The target is a DUF6504 domain-containing protein from a Microbacteriaceae bacterium, and the sequence shown may be just one domain of it.

Target sequence: MGRIDEAVAVLVDHEGAPTLFRWREKDYQVSSRPVRWFARAEWWAGERAHRGIGSGVLEVEMWRFLATADGSKTSFELLHNSAANSWKLLRRFE

The site lies mostly on beta strands, which supply Ala9 through Val12, Thr19 through Arg22, Asp27, Gln29, Asn85 and Trp87. Val8, Asp13 and His14 sit in adjoining loops. The binder is a helical minibinder of 73 residues.

Starting design: SKEEFYKILEKVAKESKNRFAKILAQIFMNAIERGASKEELLKLLERTMGSFSKNDKQMQKLFKIIKEQIEKQ

Computed backbone of the complex, before any changes:
């Protein structure tokens, strides 16, 4: 199973939902209503550096949706770190 | 003015070769049409900007233009 862990540029709508993202020089148009949920980041991300300064477990916003770059639709799973306003691509399905 | 901001966005949406720039312009045009406040527009900009590389000169230039237009409101 190919786990991805790459930073991606993401455009969001007024509600904060992803609409377009760029990955490896391709632009992917979101083509379904994104599903959002929250997950704990620490157990998968290894972000223990903040514990020495009183940081707790980060909750991250997870998103899943269909998107297309070349006409075929693929499911993607993105992670949004709202504190840093950064996005990562975690999984590509099919 | 909001009219000037909207016309700048409209030009980007119609003429840019950069798909991200076109879609970003459309997002802000829609926000203006919904009556988004200055604060709402700044929040939208900050949420979007954060994921882009500082080396993406085309998008960074557009972000600066949008920020300047929002701050004139």
């Amino acid at each position: 199973m190919g786990r991805i862990d790459e930073a991606v540029a993401v455009l969001v709508d007024h509600e904060g939902a992803p609409t377009l993202f760029r990955w490896r020089e391709k632009d992917y148009q979101v083509s379904s209503r994104p599903v959002r949920w929250f997950a704990r980041a620490e157990w998968w991300a290894g972000e223990r550096a903040h514990r020495g300064i009183g940081s707790g477990v980060l909750e991250v916003e997870m998103w899943r949706f269909l998107a297309t770059a070349d006409g075929s639709k693929t499911s993607f799973e993105l992670l949004h770190n709202s504190a840093a306003n950064s996005w990562k691509l975690l999984r590509r399905f099919e | 003015s909001k009219e000037e901001f909207y016309k700048i966005l409209e030009k980007v949406a119609k003429e840019s070769k950069n798909r991200f720039a076109k879609i970003l312009a459309q997002i802000f045009m829609n926000a203006i049409e919904r009556g988004a406040s200055k604060e709402e527009l700044l929040k939208l900009l900050e949420r979007t900007m954060g994921s882009f590389s500082k080396n993406d000169k085309q998008m960074q230039k557009l972000f600066k233009i949008i920020k300047e237009q929002i701050e004139k409101q």

From the binder's second helix, Phe20, Ile23 and Leu24 gather around target Leu11, while Arg19 hydrogen-bonds to target Gln29 and Arg34 meets target His14. The third helix and the loop after it add Arg47, Thr48, Ser51, Phe52 and Asp56. All structures and binding effects described here are inferred by computation, not observed in experiments. Each candidate carries one mutation and is compared with the working design, the best so far.

Problem. What follows from changing phenylalanine 52 to tyrosine, in the loop after the third helix?

Solution. Predicted affinity is lower. Phe52 rests against target Ala9 and Leu11, but with tyrosine the complex cannot be modelled reliably. The added hydroxyl may be too much bulk or polarity for this nonpolar patch. Phe52 stays.

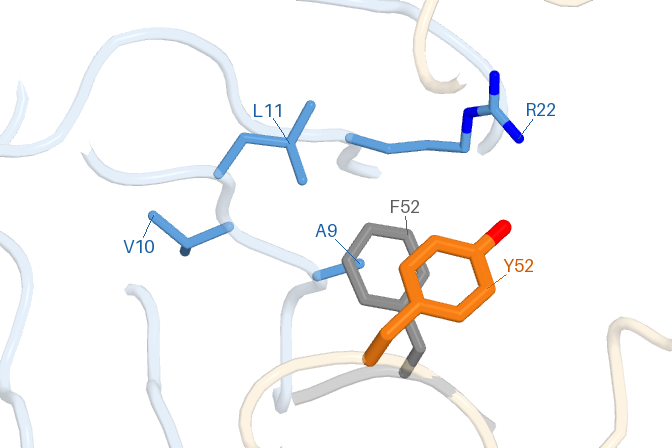
Phenylalanine 52 to tyrosine near target Ala9, Val10, Leu11 and Arg22, with the old side chain gray, the new one orange and target residues blue. In every panel, a dashed line is a polar contact in that particular model; the text counts only contacts that most of the models share.

Problem. How does leucine 44 to valine, in the third helix, affect the design?

Solution. The mutation is expected to reduce affinity. Leu44 only grazes target Val12, Asp13 and His14. Valine sits more firmly against the latter two, but binder Arg47 loses its hydrogen bond to the His14 backbone. The shorter side chain, less suited to a helix, may shift the local fit. Leucine is kept.

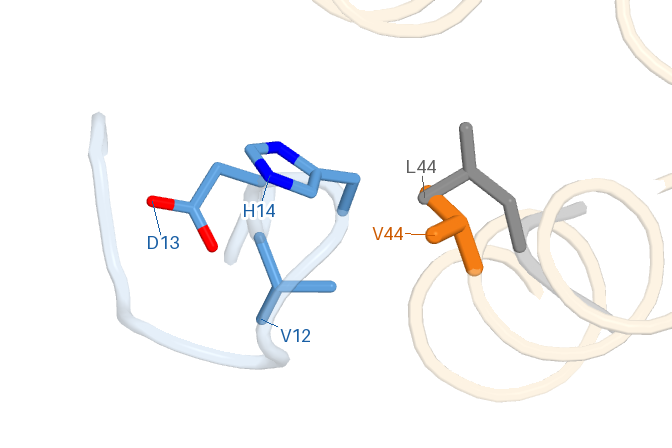
Leucine 44 to valine beside target Val12, Asp13 and His14.

Problem. What is the effect of alanine 36 to leucine, in the loop between the second and third helices?

Solution. Predicted affinity is higher. Alanine makes no consistent contact with the target, whereas leucine just reaches target His14. The longer nonpolar chain may help cover the histidine ring or steady the binder's own loop, though so light a touch hardly explains the gain. Leu36 joins the working design.

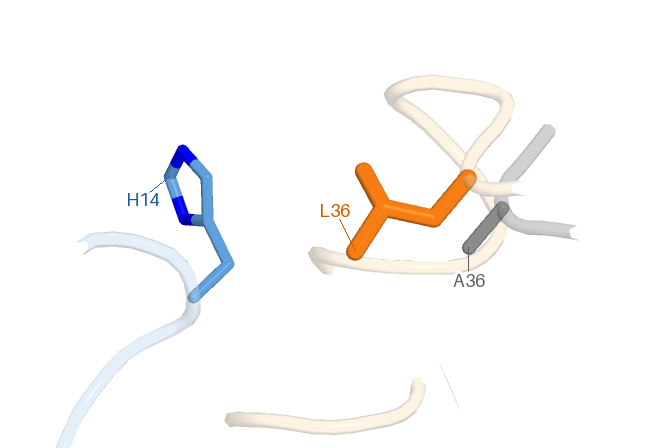
Alanine 36 to leucine with target His14.

Problem. Does glutamate 46 to glutamine, in the third helix, make a difference?

Solution. Predicted affinity is about the same. Both residues merely brush target Asn85, so the negative charge appears to contribute little here. The working design keeps Glu46.

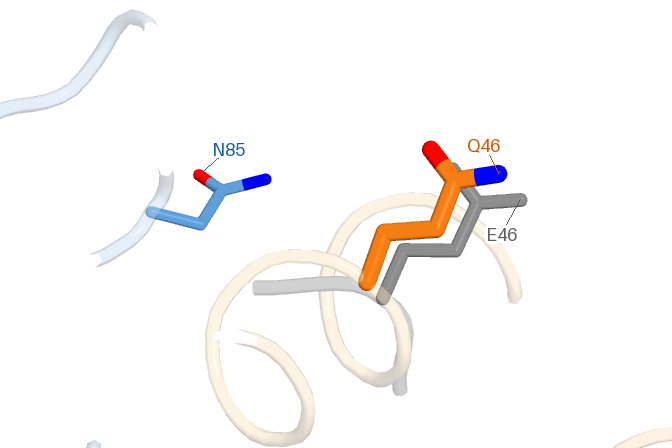
Glutamate 46 to glutamine next to target Asn85.

Problem. How does a candidate with asparagine 30 to glutamate, in the second helix, compare?

Solution. Little change in affinity is expected. Asparagine and glutamate both lie at the fringe of target His14, and the new charge finds no firm partner on the target. Asn30 remains.

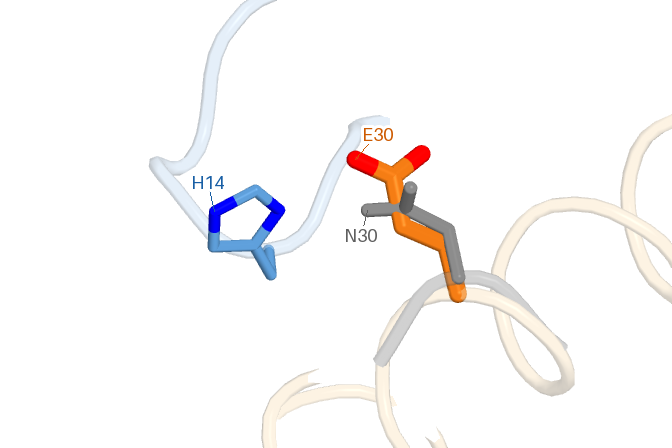
Asparagine 30 to glutamate near target His14.

Problem. What happens on changing threonine 48 to tyrosine, in the third helix?

Solution. This is expected to reduce affinity greatly. Thr48 lies against target Leu11, and the tyrosine candidate yields no dependable binding arrangement. A large ring probably cannot fit where the helix passes close to the target strand. The mutation is dropped.

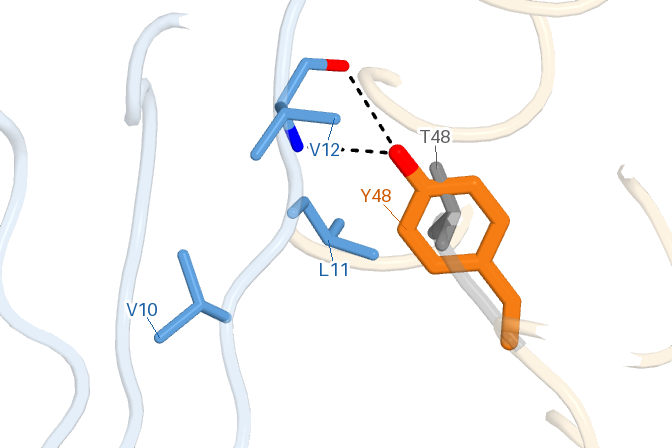
Threonine 48 to tyrosine alongside target Val10, Leu11 and Val12.

Problem. What about threonine 48 to asparagine at the same position?

Solution. The mutation is expected to enhance affinity. Asparagine preserves the contact with target Leu11 and adds a hydrogen bond to the backbone of target Val12. A compact amide is well suited to pairing with a strand's exposed backbone groups, and it likely does so without the crowding of tyrosine. Asn48 is carried forward with Leu36.

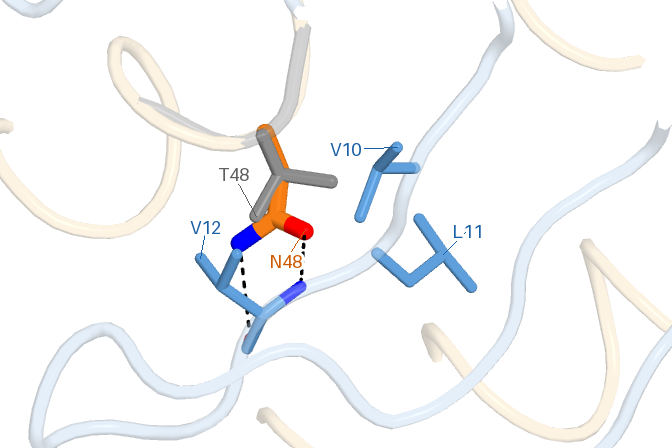
Threonine 48 to asparagine alongside target Val10, Leu11 and Val12.

Problem. How does isoleucine 27 to tryptophan, in the second helix, fare?

Solution. Predicted affinity is far lower. Isoleucine touches target Leu11, while tryptophan leaves it for target Asp13 and Thr19. Binder Arg34 also loses contact with target His14, although binder Arg47 gains a hydrogen bond to that residue's backbone. The bulky ring seems to trade a good nonpolar fit for more polar neighbours and to disturb the surroundings. Ile27 stays.

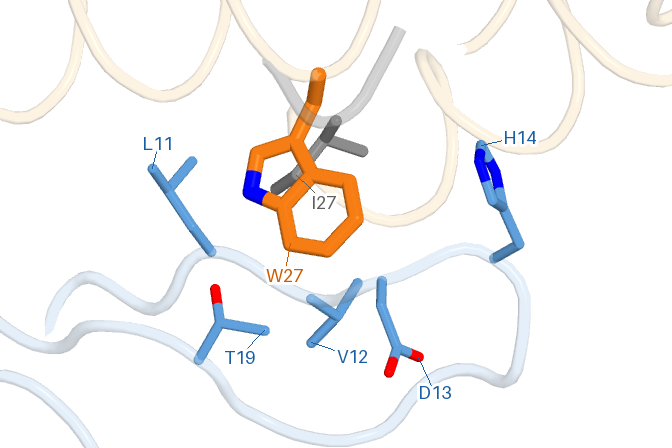
Isoleucine 27 to tryptophan among target Leu11, Val12, Asp13, His14 and Thr19.

Problem. What comes of phenylalanine 52 to isoleucine, in the loop after the third helix?

Solution. Predicted affinity is higher. Isoleucine touches target Ala9 and Leu11 more lightly than phenylalanine does. Binder Arg19 gains contact with target Asp27, while binder Ser51 loses its backbone hydrogen bond to target Asn85. These shifts do not clearly explain the gain, but together with the tyrosine result they suggest that a smaller nonpolar residue lets the binder settle better. Ile52 enters the working design.

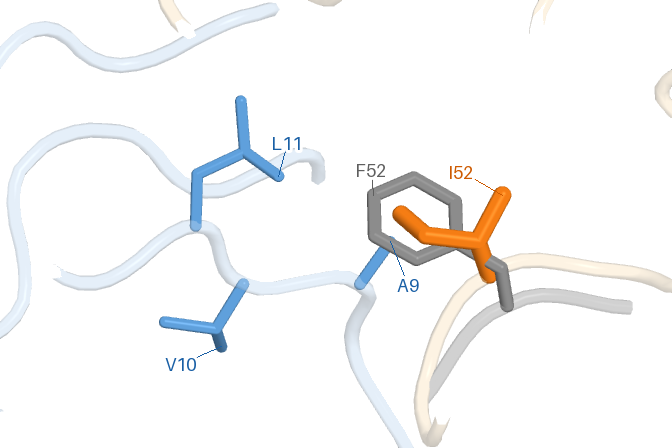
Phenylalanine 52 to isoleucine near target Ala9, Val10 and Leu11.

Problem. What does phenylalanine 20 to tyrosine, in the second helix, do?

Solution. It is expected to reduce affinity sharply. Phe20 nestles among target Ala9, Leu11, Leu20, Phe21, Arg22 and Asp27. Tyrosine retains them all and adds hydrogen bonds to the Ala9 and Arg22 backbones, while binder Ser51 and Ile52 draw closer to target Val10 and Leu11, respectively. The contacts alone do not account for the loss. Burying the hydroxyl may cost more in lost hydration or strain than its bonds repay. Phe20 is retained.

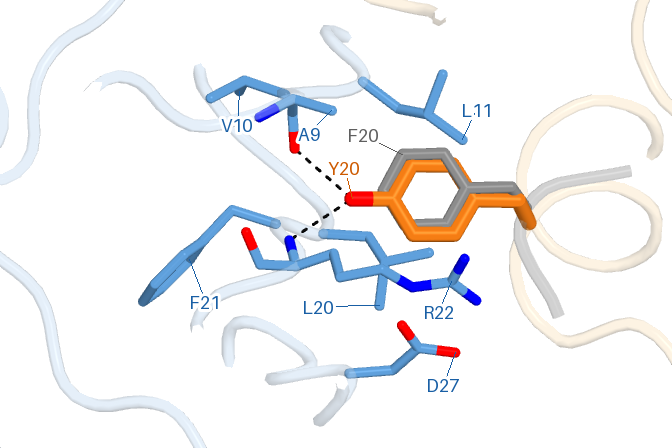
Phenylalanine 20 to tyrosine amid target Ala9, Val10, Leu11, Leu20, Phe21, Arg22 and Asp27.

Problem. And how does phenylalanine 20 to methionine compare?

Solution. Predicted affinity is essentially unchanged. Methionine holds on to target Ala9, Leu11, Leu20 and Arg22 but gives up Phe21 and Asp27, and binder Ile27 picks up target Thr19. A flexible nonpolar chain apparently fills enough of the pocket, so a ring is not essential. The working design keeps phenylalanine.

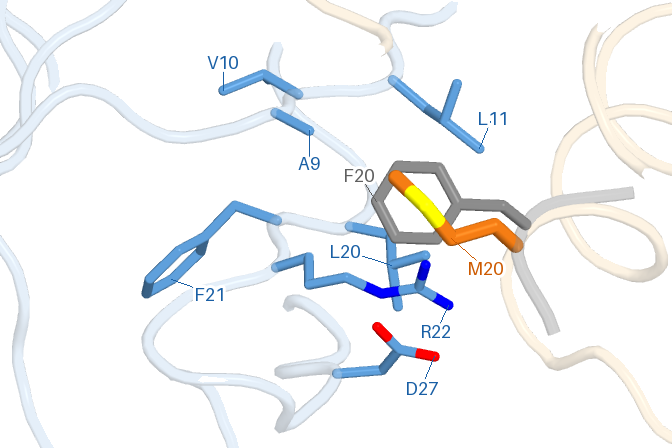
Phenylalanine 20 to methionine amid target Ala9, Val10, Leu11, Leu20, Phe21, Arg22 and Asp27.

Problem. What results from arginine 34 to lysine, in the second helix?

Solution. The candidate's predicted affinity is similar to that of the working design. Either long, positively charged side chain lies against target His14, so the contact does not seem to need arginine's guanidinium group. Arg34 stays.

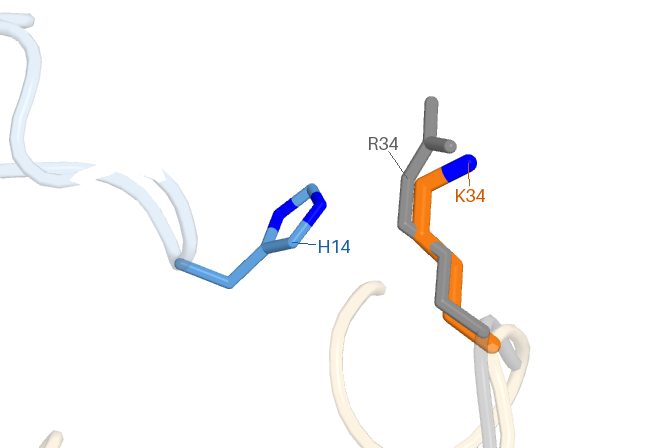
Arginine 34 to lysine beside target His14.

Problem. What is the outcome of lysine 54 to glutamate, in the loop after the third helix?

Solution. Affinity is expected to stay about level. Neither residue makes lasting contact with the target, which probably explains why even a charge reversal matters so little. Lys54 is kept.

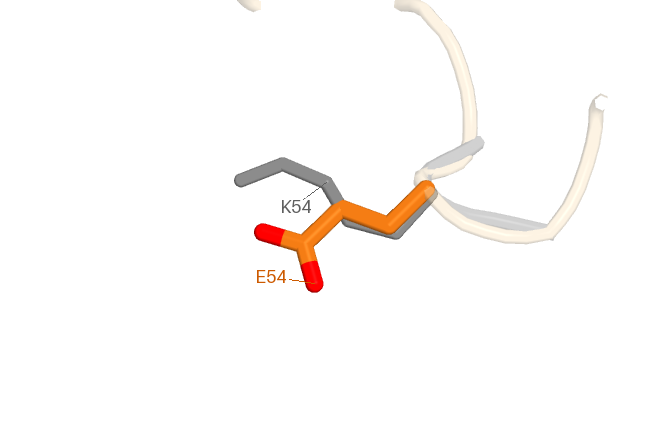
Lysine 54 to glutamate, with no target residue close enough to be drawn.

Problem. How does the design respond to isoleucine 27 to valine, in the second helix?

Solution. There is no clear change in predicted affinity. In the current working design, Ile27 contacts target Leu11 and Asp13, whereas valine contacts Val12 and Asp13. Since valine also leaves Leu11, tryptophan's penalty probably comes more from bulk than from losing that contact. Isoleucine remains.

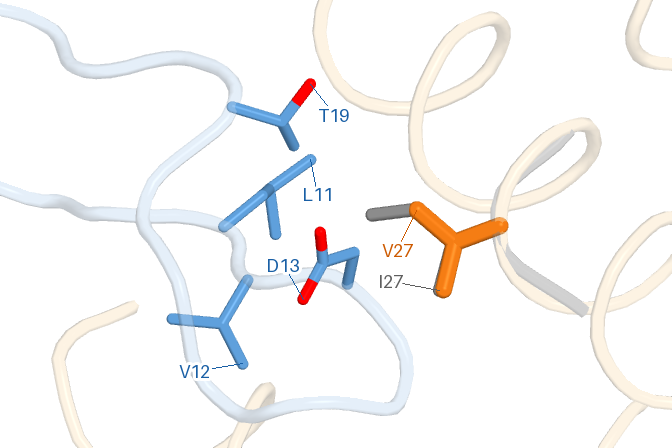
Isoleucine 27 to valine near target Leu11, Val12, Asp13 and Thr19.

Problem. What follows from phenylalanine 20 to isoleucine, in the same helix?

Solution. Predicted affinity is lower. Isoleucine keeps target Leu11, Leu20 and Arg22 but loses Phe21, Asp27 and, unlike methionine, Ala9. Elsewhere, binder Ile27 gains target Thr19, and binder Arg47 gains target Val12 and takes over from Glu46 in making a backbone hydrogen bond to target Asn85. The short, branched side chain probably cannot reach far enough into the pocket. Phe20 stays.

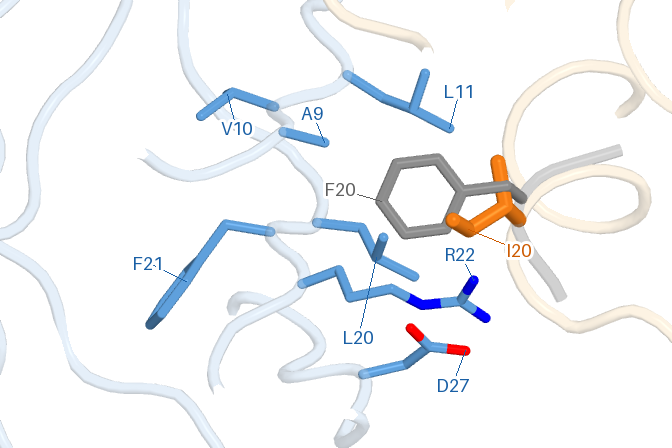
Phenylalanine 20 to isoleucine amid target Ala9, Val10, Leu11, Leu20, Phe21, Arg22 and Asp27.

Problem. How does isoleucine 27 to phenylalanine turn out?

Solution. A large reduction in affinity is expected. Phenylalanine keeps target Leu11 and Asp13 and adds Val12 and Thr19. Binder Phe20 gains target Val10, and binder Arg47 gains target Val12 and a hydrogen bond to the His14 backbone. The extra contacts do not explain the loss, but both aromatic residues tried here fare poorly, suggesting that a ring strains the fit. The mutation is not adopted.

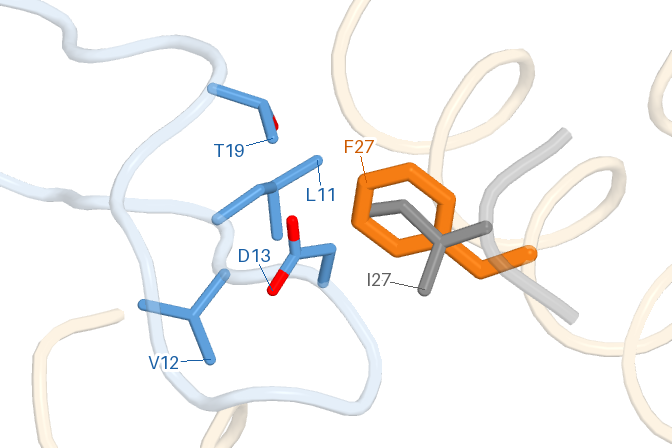
Isoleucine 27 to phenylalanine near target Leu11, Val12, Asp13 and Thr19.

The best design overall combines alanine 36 to leucine, threonine 48 to asparagine and phenylalanine 52 to isoleucine. Its predicted affinity is far higher than that of the starting design, and its interface is modelled with confidence.

Final design: SKEEFYKILEKVAKESKNRFAKILAQIFMNAIERGLSKEELLKLLERNMGSISKNDKQMQKLFKIIKEQIEKQ

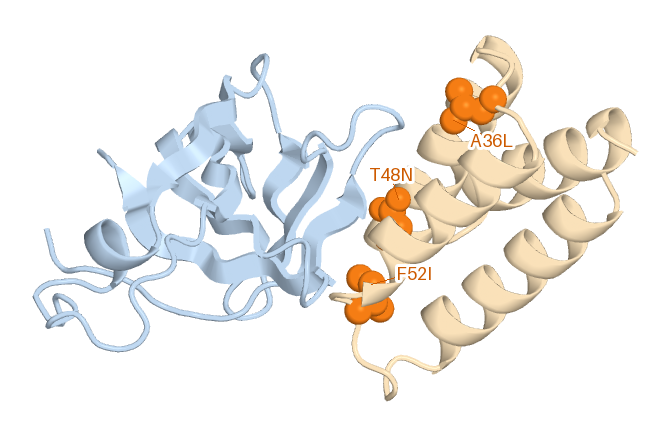
The whole final complex, with the target pale blue, the binder pale orange and the side chains that differ from the start as orange spheres.

Against this target, the predictions favor a nonpolar cluster around target Leu11, formed by binder Phe20, Ile23, Leu24 and Ile27. Position 20 needs a nonpolar side chain with enough reach, phenylalanine or methionine, and position 27 a compact one, isoleucine or valine. Polar contacts border the cluster: binder Asn48 and Ser51 hydrogen-bond to the target backbone at Val12 and Val10, binder Arg19 to target Gln29, and the backbone of binder Glu46 to target Asn85. Near target His14, the predictions favor leucine at binder positions 36 and 44 and accept arginine or lysine at 34. Isoleucine is preferred at 52, while the charge changes tried at 30, 46 and 54 matter little.

The choices to avoid are tyrosine at binder positions 20, 48 and 52, aromatic rings at 27, isoleucine at 20 and valine at 44. At this site, side chains of fitting size and polarity appear to count for more than added contacts.